# Substitutions in a nanobody against a Cytophagales protein

The target was a carboxypeptidase regulatory-like domain-containing protein from Cytophagales.

Target sequence: MFKKVIYTLVALLGFTLCTQAQTAPQSIITGKITDENGTAIKAKIRLIDVAENKVIGEVNETTPSKEHHFEFKGNYQEGKYLMYVSAAGYMFYSTYIALDYSEKTPKILNIRLKKLK

Starting nanobody, the first reference (numbered sequentially): QVQLVESGGGLVQAGGSLRLSCAASGFPSRIYFLYWYRQAPGKEREWVAAIETLEGETEYADSVKGRFTISRDNAKNTVYLQMNSLKPEDTAVYYCYVNQGRDYWGQGTQVTVSA

This is the structural model for those sequences.
């Protein structure tokens, strides 16, 4: 059984905020963003809480690495999320993601973007 | 279930304007991105415009840039295509398309631009 970890983001605006979660944030979702040929693309990624219609995770620009171009780390609540990917000149891509920490993490999502034509 | 419904097509003279609407329903949330495509008789369907609705990113095909404007009304889950300075070569069936979990296509609306 995986330990459920709640990530509490401590913003410095909140000097009065108690540091709640001392548990290190865990990797929740990782993957690669490429074109149709497998070449890495600089992309923007957003993770959206579907119920709240709010962005709760952001990658402003992917960075290629040998294992993953993006990562969402943190203590996200279990539930349904929408992840979307945008890059100039490419079609937007999205997928629904169910976070269930009884399953193995991180979820690995490798995405090939199609050119706008 | 999930539906995309286009409206606003019709007959217009060259130089005129039309505004197309794409109303989305049955999605678990608001639409986050939408494309307009068009297909003239005997031609392949071609991309026209795209919008990401949360932050407002837009892109346009070169053939329509400067003449067409895509916009959204998130409260109504509706996306619009304002088409100005219409030309006979803009004559086509216009489709909205959403890829949000899977591919969704509308039924299309006919736009006819007469000389």
């Amino acid at each position: 059984m995986f330990k459920k970890v709640i990530y509490t983001l401590v913003a410095l605006l909140g000097f009065t905020l108690c540091t709640q979660a001392q548990t290190a944030p865990q990797s929740i979702i990782t993957g690669k963003i490429t074109d149709e040929n497998g070449t890495a693309i600089k992309a923007k990624i957003r993770l959206i809480d579907v119920a709240e219609n709010k962005v709760i995770g952001e990658v402003n620009e992917t960075t290629p690495s040998k294992e993953h171009h993006f990562e969402f780390k943190g203590n996200y609540q279990e539930g349904k999320y929408l992840m979307y990917v945008s890059a100039a000149g490419y079609m937007f891509y999205s997928t629904y993601i169910a976070l269930d920490y009884s399953e193995k993490t991180p979820k690995i999502l490798n995405i090939r973007l199609k050119k706008l034509k | 279930q999930v539906q995309l419904v286009e409206s606003g097509g019709g007959l217009v003279q060259a130089g005129g304007s039309l505004r197309l609407s794409c109303a989305a329903s049955g999605f678990p949330s608001r639409i986050y991105f939408l494309y307009w495509y068009r297909q003239a008789p005997g031609k392949e369907r071609e991309w026209v415009a795209a919008i990401e609705t949360l932050e407002g990113e837009t892109e346009y095909a070169d053939s329509v840039k400067g003449r067409f404007t895509i916009s959204r009304d998130n409260a109504k889950n509706t996306v619009y295509l304002q088409m100005n300075s219409l030309k006979p070569e803009d004559t086509a069936v216009y489709y909205c398309y959403v890829n949000q979990g899977r591919d969704y296509w509308g039924q299309g609306t006919q736009v006819t631009v007469s000389a």

Every structure was computed and every substitution's effect inferred from those predictions; nothing was measured.

## Y32H and E52D

The nanobody's Tyr32, in CDR1, lay against target Ile48 and Leu82 and hydrogen-bonded to Asn53. Its Glu52, in CDR2, touched target Phe92 and hydrogen-bonded to Tyr84. Relative to the reference, the mutant was predicted to bind worse.

His32 kept the hydrogen bond but traded target Leu82 for Tyr84, while Asp52 made no stable contact. Aspartate may have been too short, although either substitution could have been responsible.

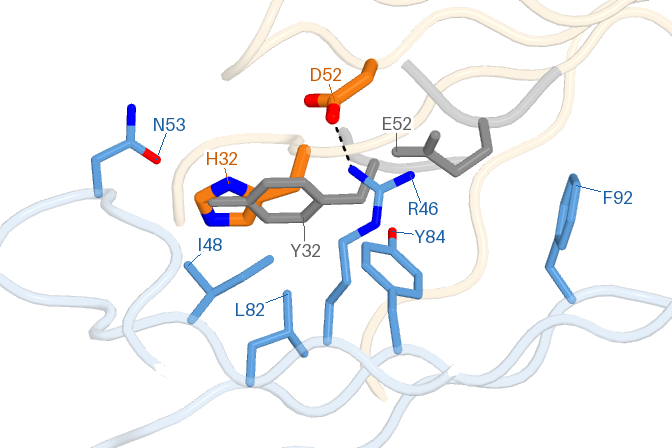
Y32H and E52D near target Ile48, Asn53, Tyr84 and Phe92, with old side chains gray, new ones orange and target residues blue. Throughout, dashed lines are the polar contacts of just the one model drawn; only those that persist from model to model count as bonds in the text.

## L54K

Leu54 in the nanobody's CDR2 rested on target Val55 and Tyr84. Modelling placed the lysine mutant below the reference.

Lys54 touched only target Val55, and the bond from nanobody Glu52 to target Tyr84 disappeared. A positive charge probably suited this hydrophobic spot less well than leucine.

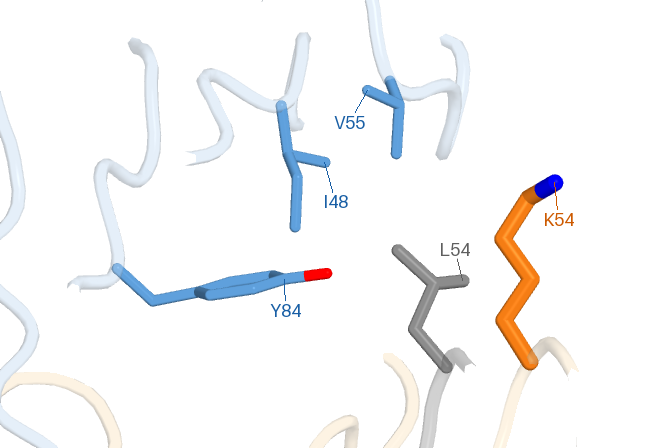
L54K beside target Ile48, Val55 and Tyr84.

## Y35A and Y97S

The nanobody's Tyr35, in CDR1, contacted target Met91, Phe92 and Leu116 and hydrogen-bonded to the Phe92 backbone. Its Tyr97, in CDR3, also touched target Met91. With both substitutions in place, predicted binding stayed about level, and the reference was retained.

Ala35 reached only target Phe92, and Ser97 had no stable partner. However, the nanobody shifted, bringing framework Tyr37, Glu44 and Arg45 against target Leu116 and Lys117, which may have compensated.

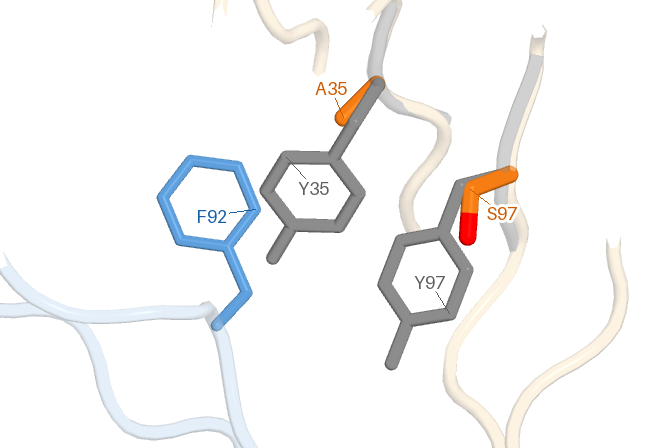
Y35A and Y97S with target Phe92, the old binder superimposed on the new pose.

## Y32E and Y35E

This mutant replaced both the nanobody's Tyr32, which sat on target Ile48 and Leu82, and Tyr35, which sat on target Met91, Phe92 and Leu116. It was expected to bind far worse than the reference.

No reliable binding arrangement emerged, so new contacts could not be read. Putting carboxylates against two hydrophobic patches was plausibly costly, because charged groups resist giving up their surrounding water.

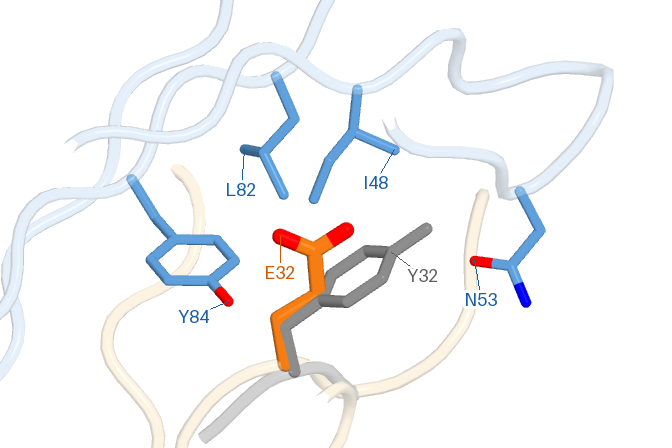
Y32E near target Ile48, Asn53, Leu82 and Tyr84, the mutant superimposed on the earlier design's pose.

## F33S and E55Q

Phe33 in the nanobody's CDR1 touched target Phe92 and Ser94, and Glu55 in CDR2 formed salt bridges with target Lys44 and Arg46. The prediction put the mutant roughly level with the reference, which stayed unchanged.

Ser33 contacted target Tyr84 and Phe92, while Gln55 hydrogen-bonded to target Arg46. These replacement contacts may have made up for losing the ring and the charge.

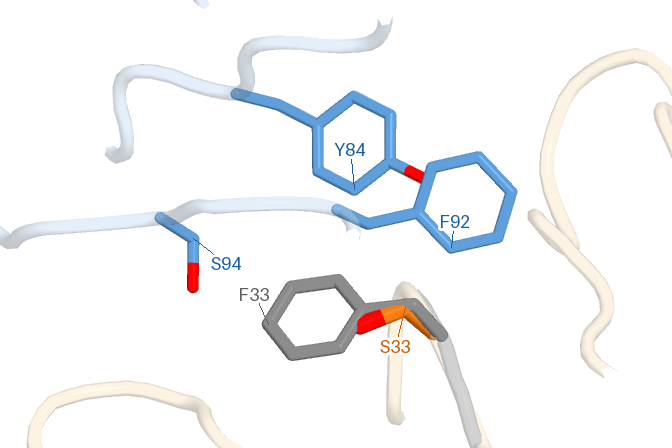
F33S with target Tyr84, Phe92 and Ser94.

## F33Y and E59M

The nanobody's Phe33, over target Phe92 and Ser94, was changed along with CDR2 Glu59, which touched target Leu116 and hydrogen-bonded to the Gly89 backbone. With this pair in place, predicted binding rose, and the mutant became the reference.

Tyr33 added contacts with target Tyr84 and Tyr93 and a hydrogen bond to Ser94. Met59 gave up its predecessor's hydrogen bond but lay against both target Phe92 and Leu116. The added hydroxyl and the nonpolar methionine each seemed to suit their surroundings, but their contributions could not be separated.

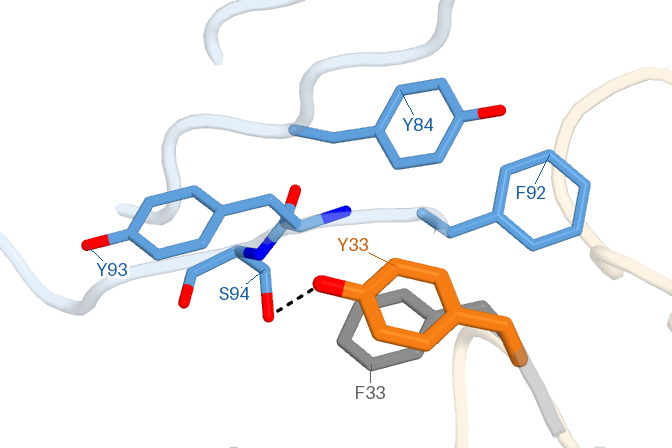
F33Y with target Tyr84, Phe92, Tyr93 and Ser94.

## R30S

Arg30 in the nanobody's CDR1 only grazed target Asn53. Compared with the new reference, the serine mutant was predicted to bind worse.

Ser30 and its neighbor Ser29 hydrogen-bonded to target Asn53, but the pose moved and nanobody Tyr32 left target Leu82. Exposed hydrogen bonds compete with water and may not have repaid the lost hydrophobic contact.

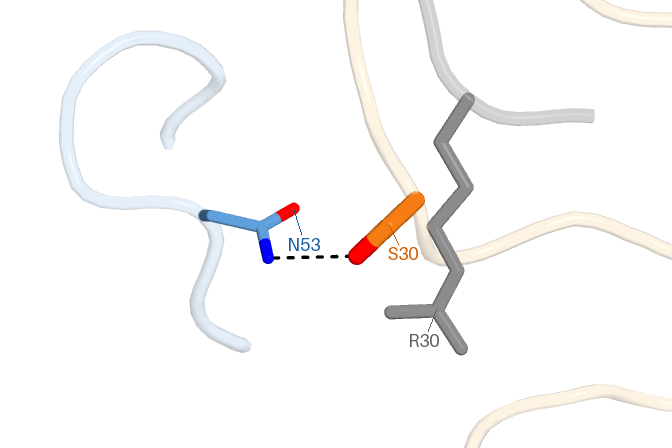
R30S beside target Asn53.

## Y35I and E55V

The nanobody's Tyr35 spanned target Met91, Phe92 and Leu116, and its Glu55 paired with target Lys44 and Arg46. Modelling ranked the double mutant below the reference.

Ile35 touched only target Phe92, without the backbone hydrogen bond, and Val55 scarcely reached target Arg46. Earlier mutants had tolerated changes at both positions, but with compensating contacts that seemed absent here.

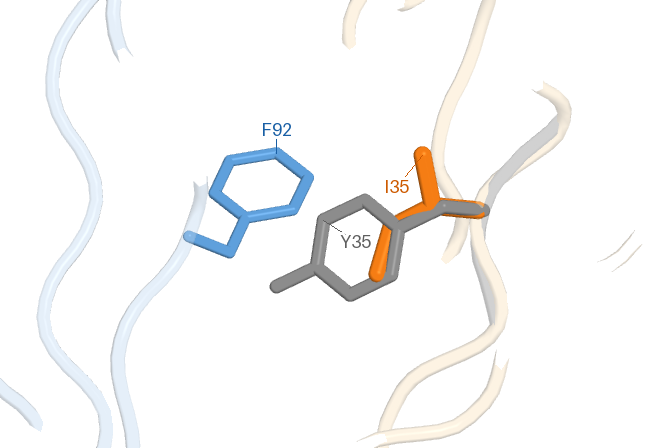
Y35I with target Phe92, the old binder superimposed on the new pose.

## Y32E and Y33W

The nanobody's Tyr32 rested on target Ile48 and Leu82, while Tyr33 contacted target Tyr84, Phe92 and Tyr93 and hydrogen-bonded to Ser94. With both replaced, predicted binding fell sharply.

The model found no trustworthy pose. Both mutants containing Y32E had now behaved this way, casting suspicion on a charge at that position, although the bulky tryptophan could also have interfered.

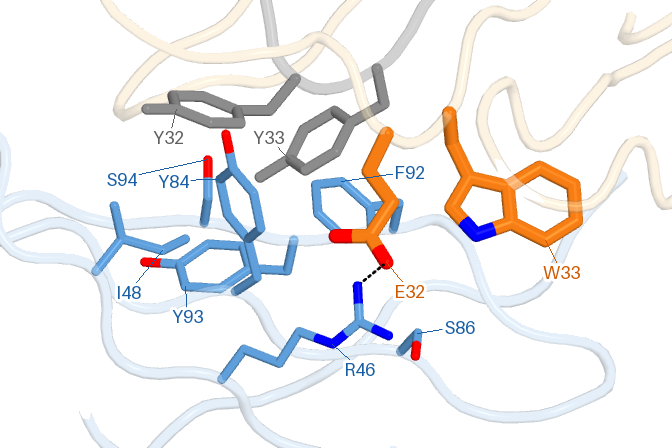
Y32E and Y33W near target Ile48, Tyr84, Phe92, Tyr93 and Ser94.

## Y32V and E55G

Here the nanobody's Tyr32, on target Ile48 and Leu82, was changed together with Glu55, the partner of target Lys44 and Arg46. The mutant was expected to bind worse than the reference.

Val32 touched target Tyr84 instead, and Gly55 had no lasting contact. New contacts from nanobody residues 28 to 30 apparently did not make up for removing both the ring and the salt bridges.

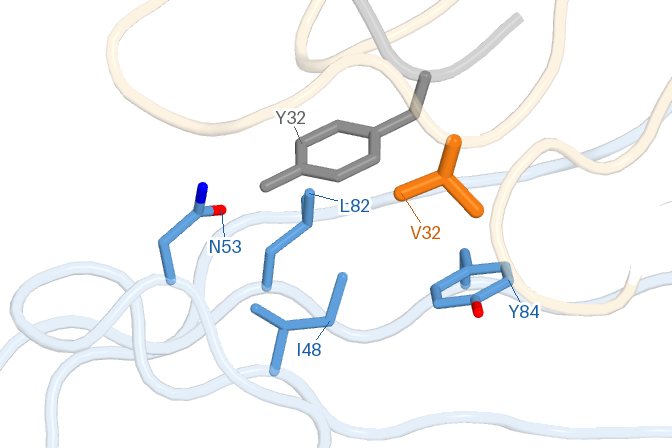
Y32V with target Ile48, Asn53, Leu82 and Tyr84.

## S29N

Ser29 in the nanobody's CDR1 hydrogen-bonded to target Tyr96. The prediction placed the asparagine mutant about level with the reference, and it was not carried forward.

Asn29 formed no stable contact, suggesting that the serine's hydrogen bond had contributed little.

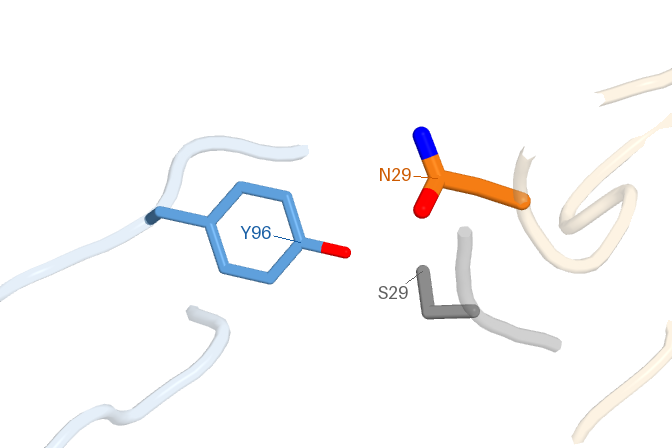
S29N beside target Tyr96.

## T53L

Thr53 in the nanobody's CDR2 had no consistent contact with the target. With leucine in its place, predicted binding rose, and this mutant became the reference.

Leu53 made no consistent contact either, so the interface did not explain the gain. An effect on the loop's shape was possible but unproven.

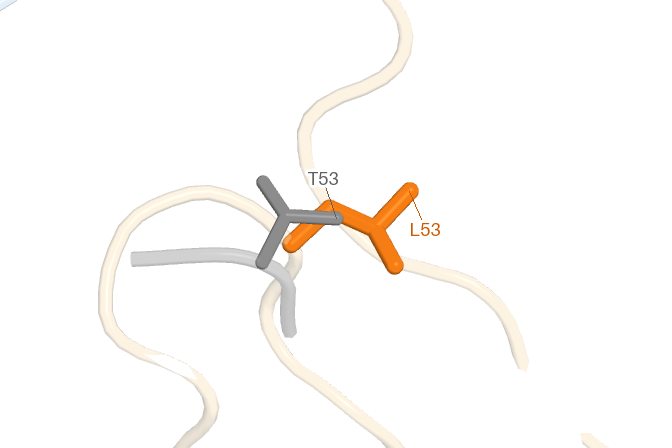
T53L, with no target residue close enough to be drawn.

## A50K

Ala50 in the nanobody's CDR2 lay against target Phe92. Relative to the reference, the lysine mutant was predicted to bind far worse.

Lys50 found no stable partner, the pose shifted, and nanobody Met59 lost target Phe92 and Leu116. A long, charged side chain probably could not fit where alanine's methyl group had met the aromatic ring.

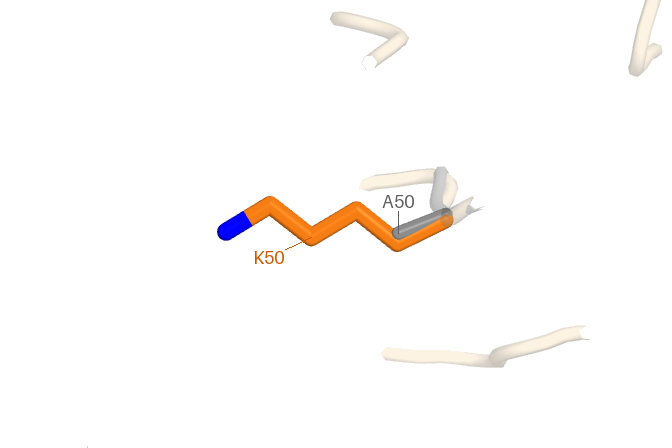
A50K, the old binder superimposed on the new pose, with no target residue close enough to be drawn.

## E55D and G101I

In the current reference, the nanobody's Glu55 formed a salt bridge with target Arg46, and Gly101 in CDR3 had no steady contact. Modelling placed the double mutant far above the reference, which it replaced.

Asp55 paired with both target Lys44 and Arg46, and nanobody Glu52 gained a salt bridge to that arginine. Ile101 settled against target Leu82, Ser94, Thr95 and Tyr96, with a backbone hydrogen bond to Ser94. Better charge pairing and new hydrophobic packing could both have helped.

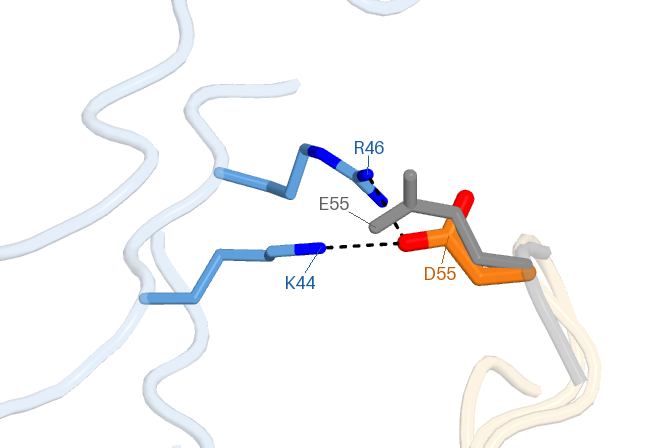
E55D with target Lys44 and Arg46, the old binder superimposed on the new pose.

## I101P

The nanobody's new Ile101 contacted target Leu82 and the strand from Ser94 to Tyr96. With proline there, predicted binding fell steeply.

Pro101 held none of those contacts, and nanobody Asn99 lost its bond to the target Phe92 backbone. Proline lacks an amide hydrogen and restricts the backbone, so it probably prevented CDR3 from lying along the strand. This single substitution showed that position 101 mattered in the model.

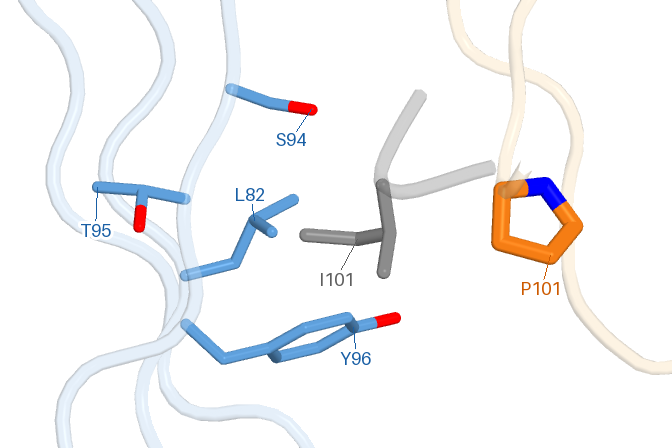
I101P with target Leu82, Ser94, Thr95 and Tyr96.

## I101F

The same Ile101, on target Leu82 and Ser94 to Tyr96, was next changed to phenylalanine. This mutant was expected to bind worse than the reference.

Phe101 touched only target Tyr96, and the backbone bonds made by nanobody residues 99 and 101 were lost. Hydrophobicity alone seemed insufficient: isoleucine's compact, branched shape probably fitted better than a flat ring.

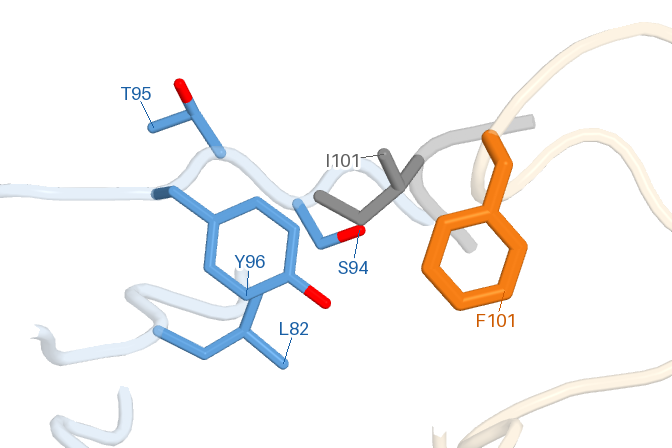
I101F with target Leu82, Ser94, Thr95 and Tyr96.

## L54Q and N99Y

The nanobody's Leu54 now rested on target Arg46, and Asn99 in CDR3 hydrogen-bonded to the target Phe92 backbone. The prediction put the mutant far below the reference.

No dependable pose was obtained. Tyrosine may have crowded the strand pairing, or glutamine may have weakened the packing at position 54; the pair did not reveal which.

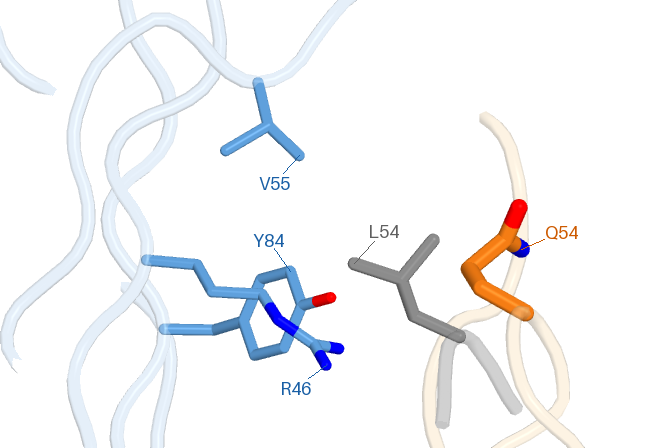
L54Q near target Arg46, Val55 and Tyr84.

## Y35S and L54F

The nanobody's Tyr35 still contacted target Met91, Phe92 and Leu116, and Leu54 touched target Arg46. With both substitutions in place, predicted binding dropped far below that of the reference.

Ser35 had no stable contact, and Phe54 touched target Val55. The nanobody shifted, losing hydrogen bonds from Tyr33 to target Ser94 and from framework Trp47 to target Lys117. Unlike the shift seen with Y35A and Y97S, this one brought no new framework contacts, which may explain the difference.

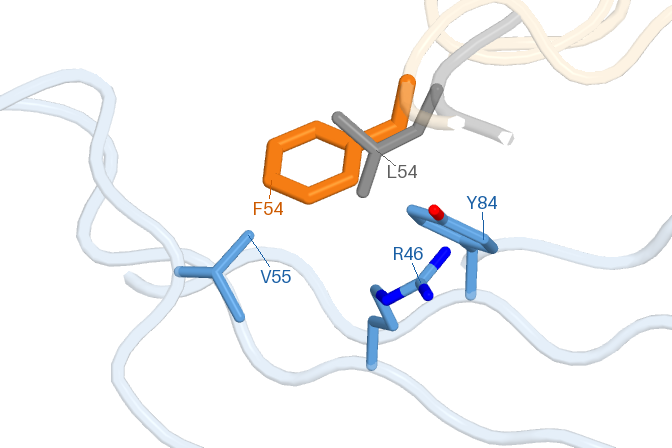
L54F near target Arg46, Val55 and Tyr84.

## The final design

The best design carried F33Y, T53L, E55D, E59M and G101I. It had a confidently modelled interface and was predicted to bind far better than the starting nanobody.

Final sequence: QVQLVESGGGLVQAGGSLRLSCAASGFPSRIYYLYWYRQAPGKEREWVAAIELLDGETMYADSVKGRFTISRDNAKNTVYLQMNSLKPEDTAVYYCYVNQIRDYWGQGTQVTVSA

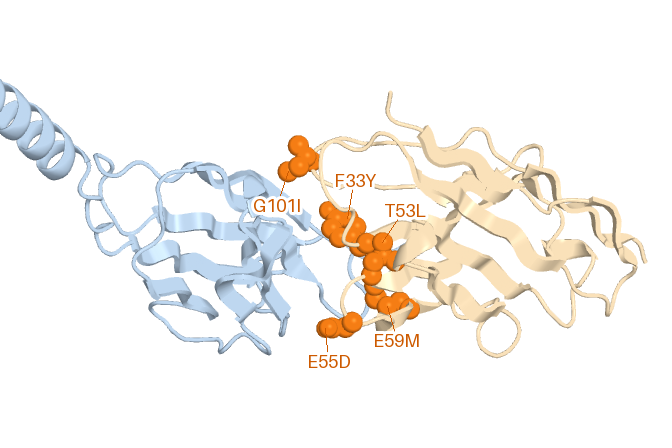
The final complex, with the target pale blue, the binder pale orange and side chains that differ from the start as orange spheres.

## What the predictions favored

The predictions favored covering the target's hydrophobic surface. Nanobody Tyr32 lay over target Ile48, Leu82 and Tyr84, while Tyr33, Tyr35 and Met59 surrounded target Phe92, helped by a small residue at position 50. Positions 33 and 35 each tolerated a small side chain in one paired mutant, so their rings were not strictly required.

The target strand around Ser94 favored hydrogen bonds from nanobody Tyr33 and the backbone of Ile101, whose branched side chain outperformed phenylalanine and proline. Nanobody Asn99 bonded to the target Phe92 backbone, and Trp47 to that of target Lys117. Target Lys44 and Arg46 were best matched by the acidic CDR2 cluster of Glu52, Asp55 and Glu57, with leucines at 53, for unexplained reasons, and 54.

The predictions argued against lysine at nanobody positions 50 and 54, proline or phenylalanine at 101, and serine at 30. On evidence from paired substitutions only, they also discouraged glutamate at 32 or 35 and valine or glycine at 55.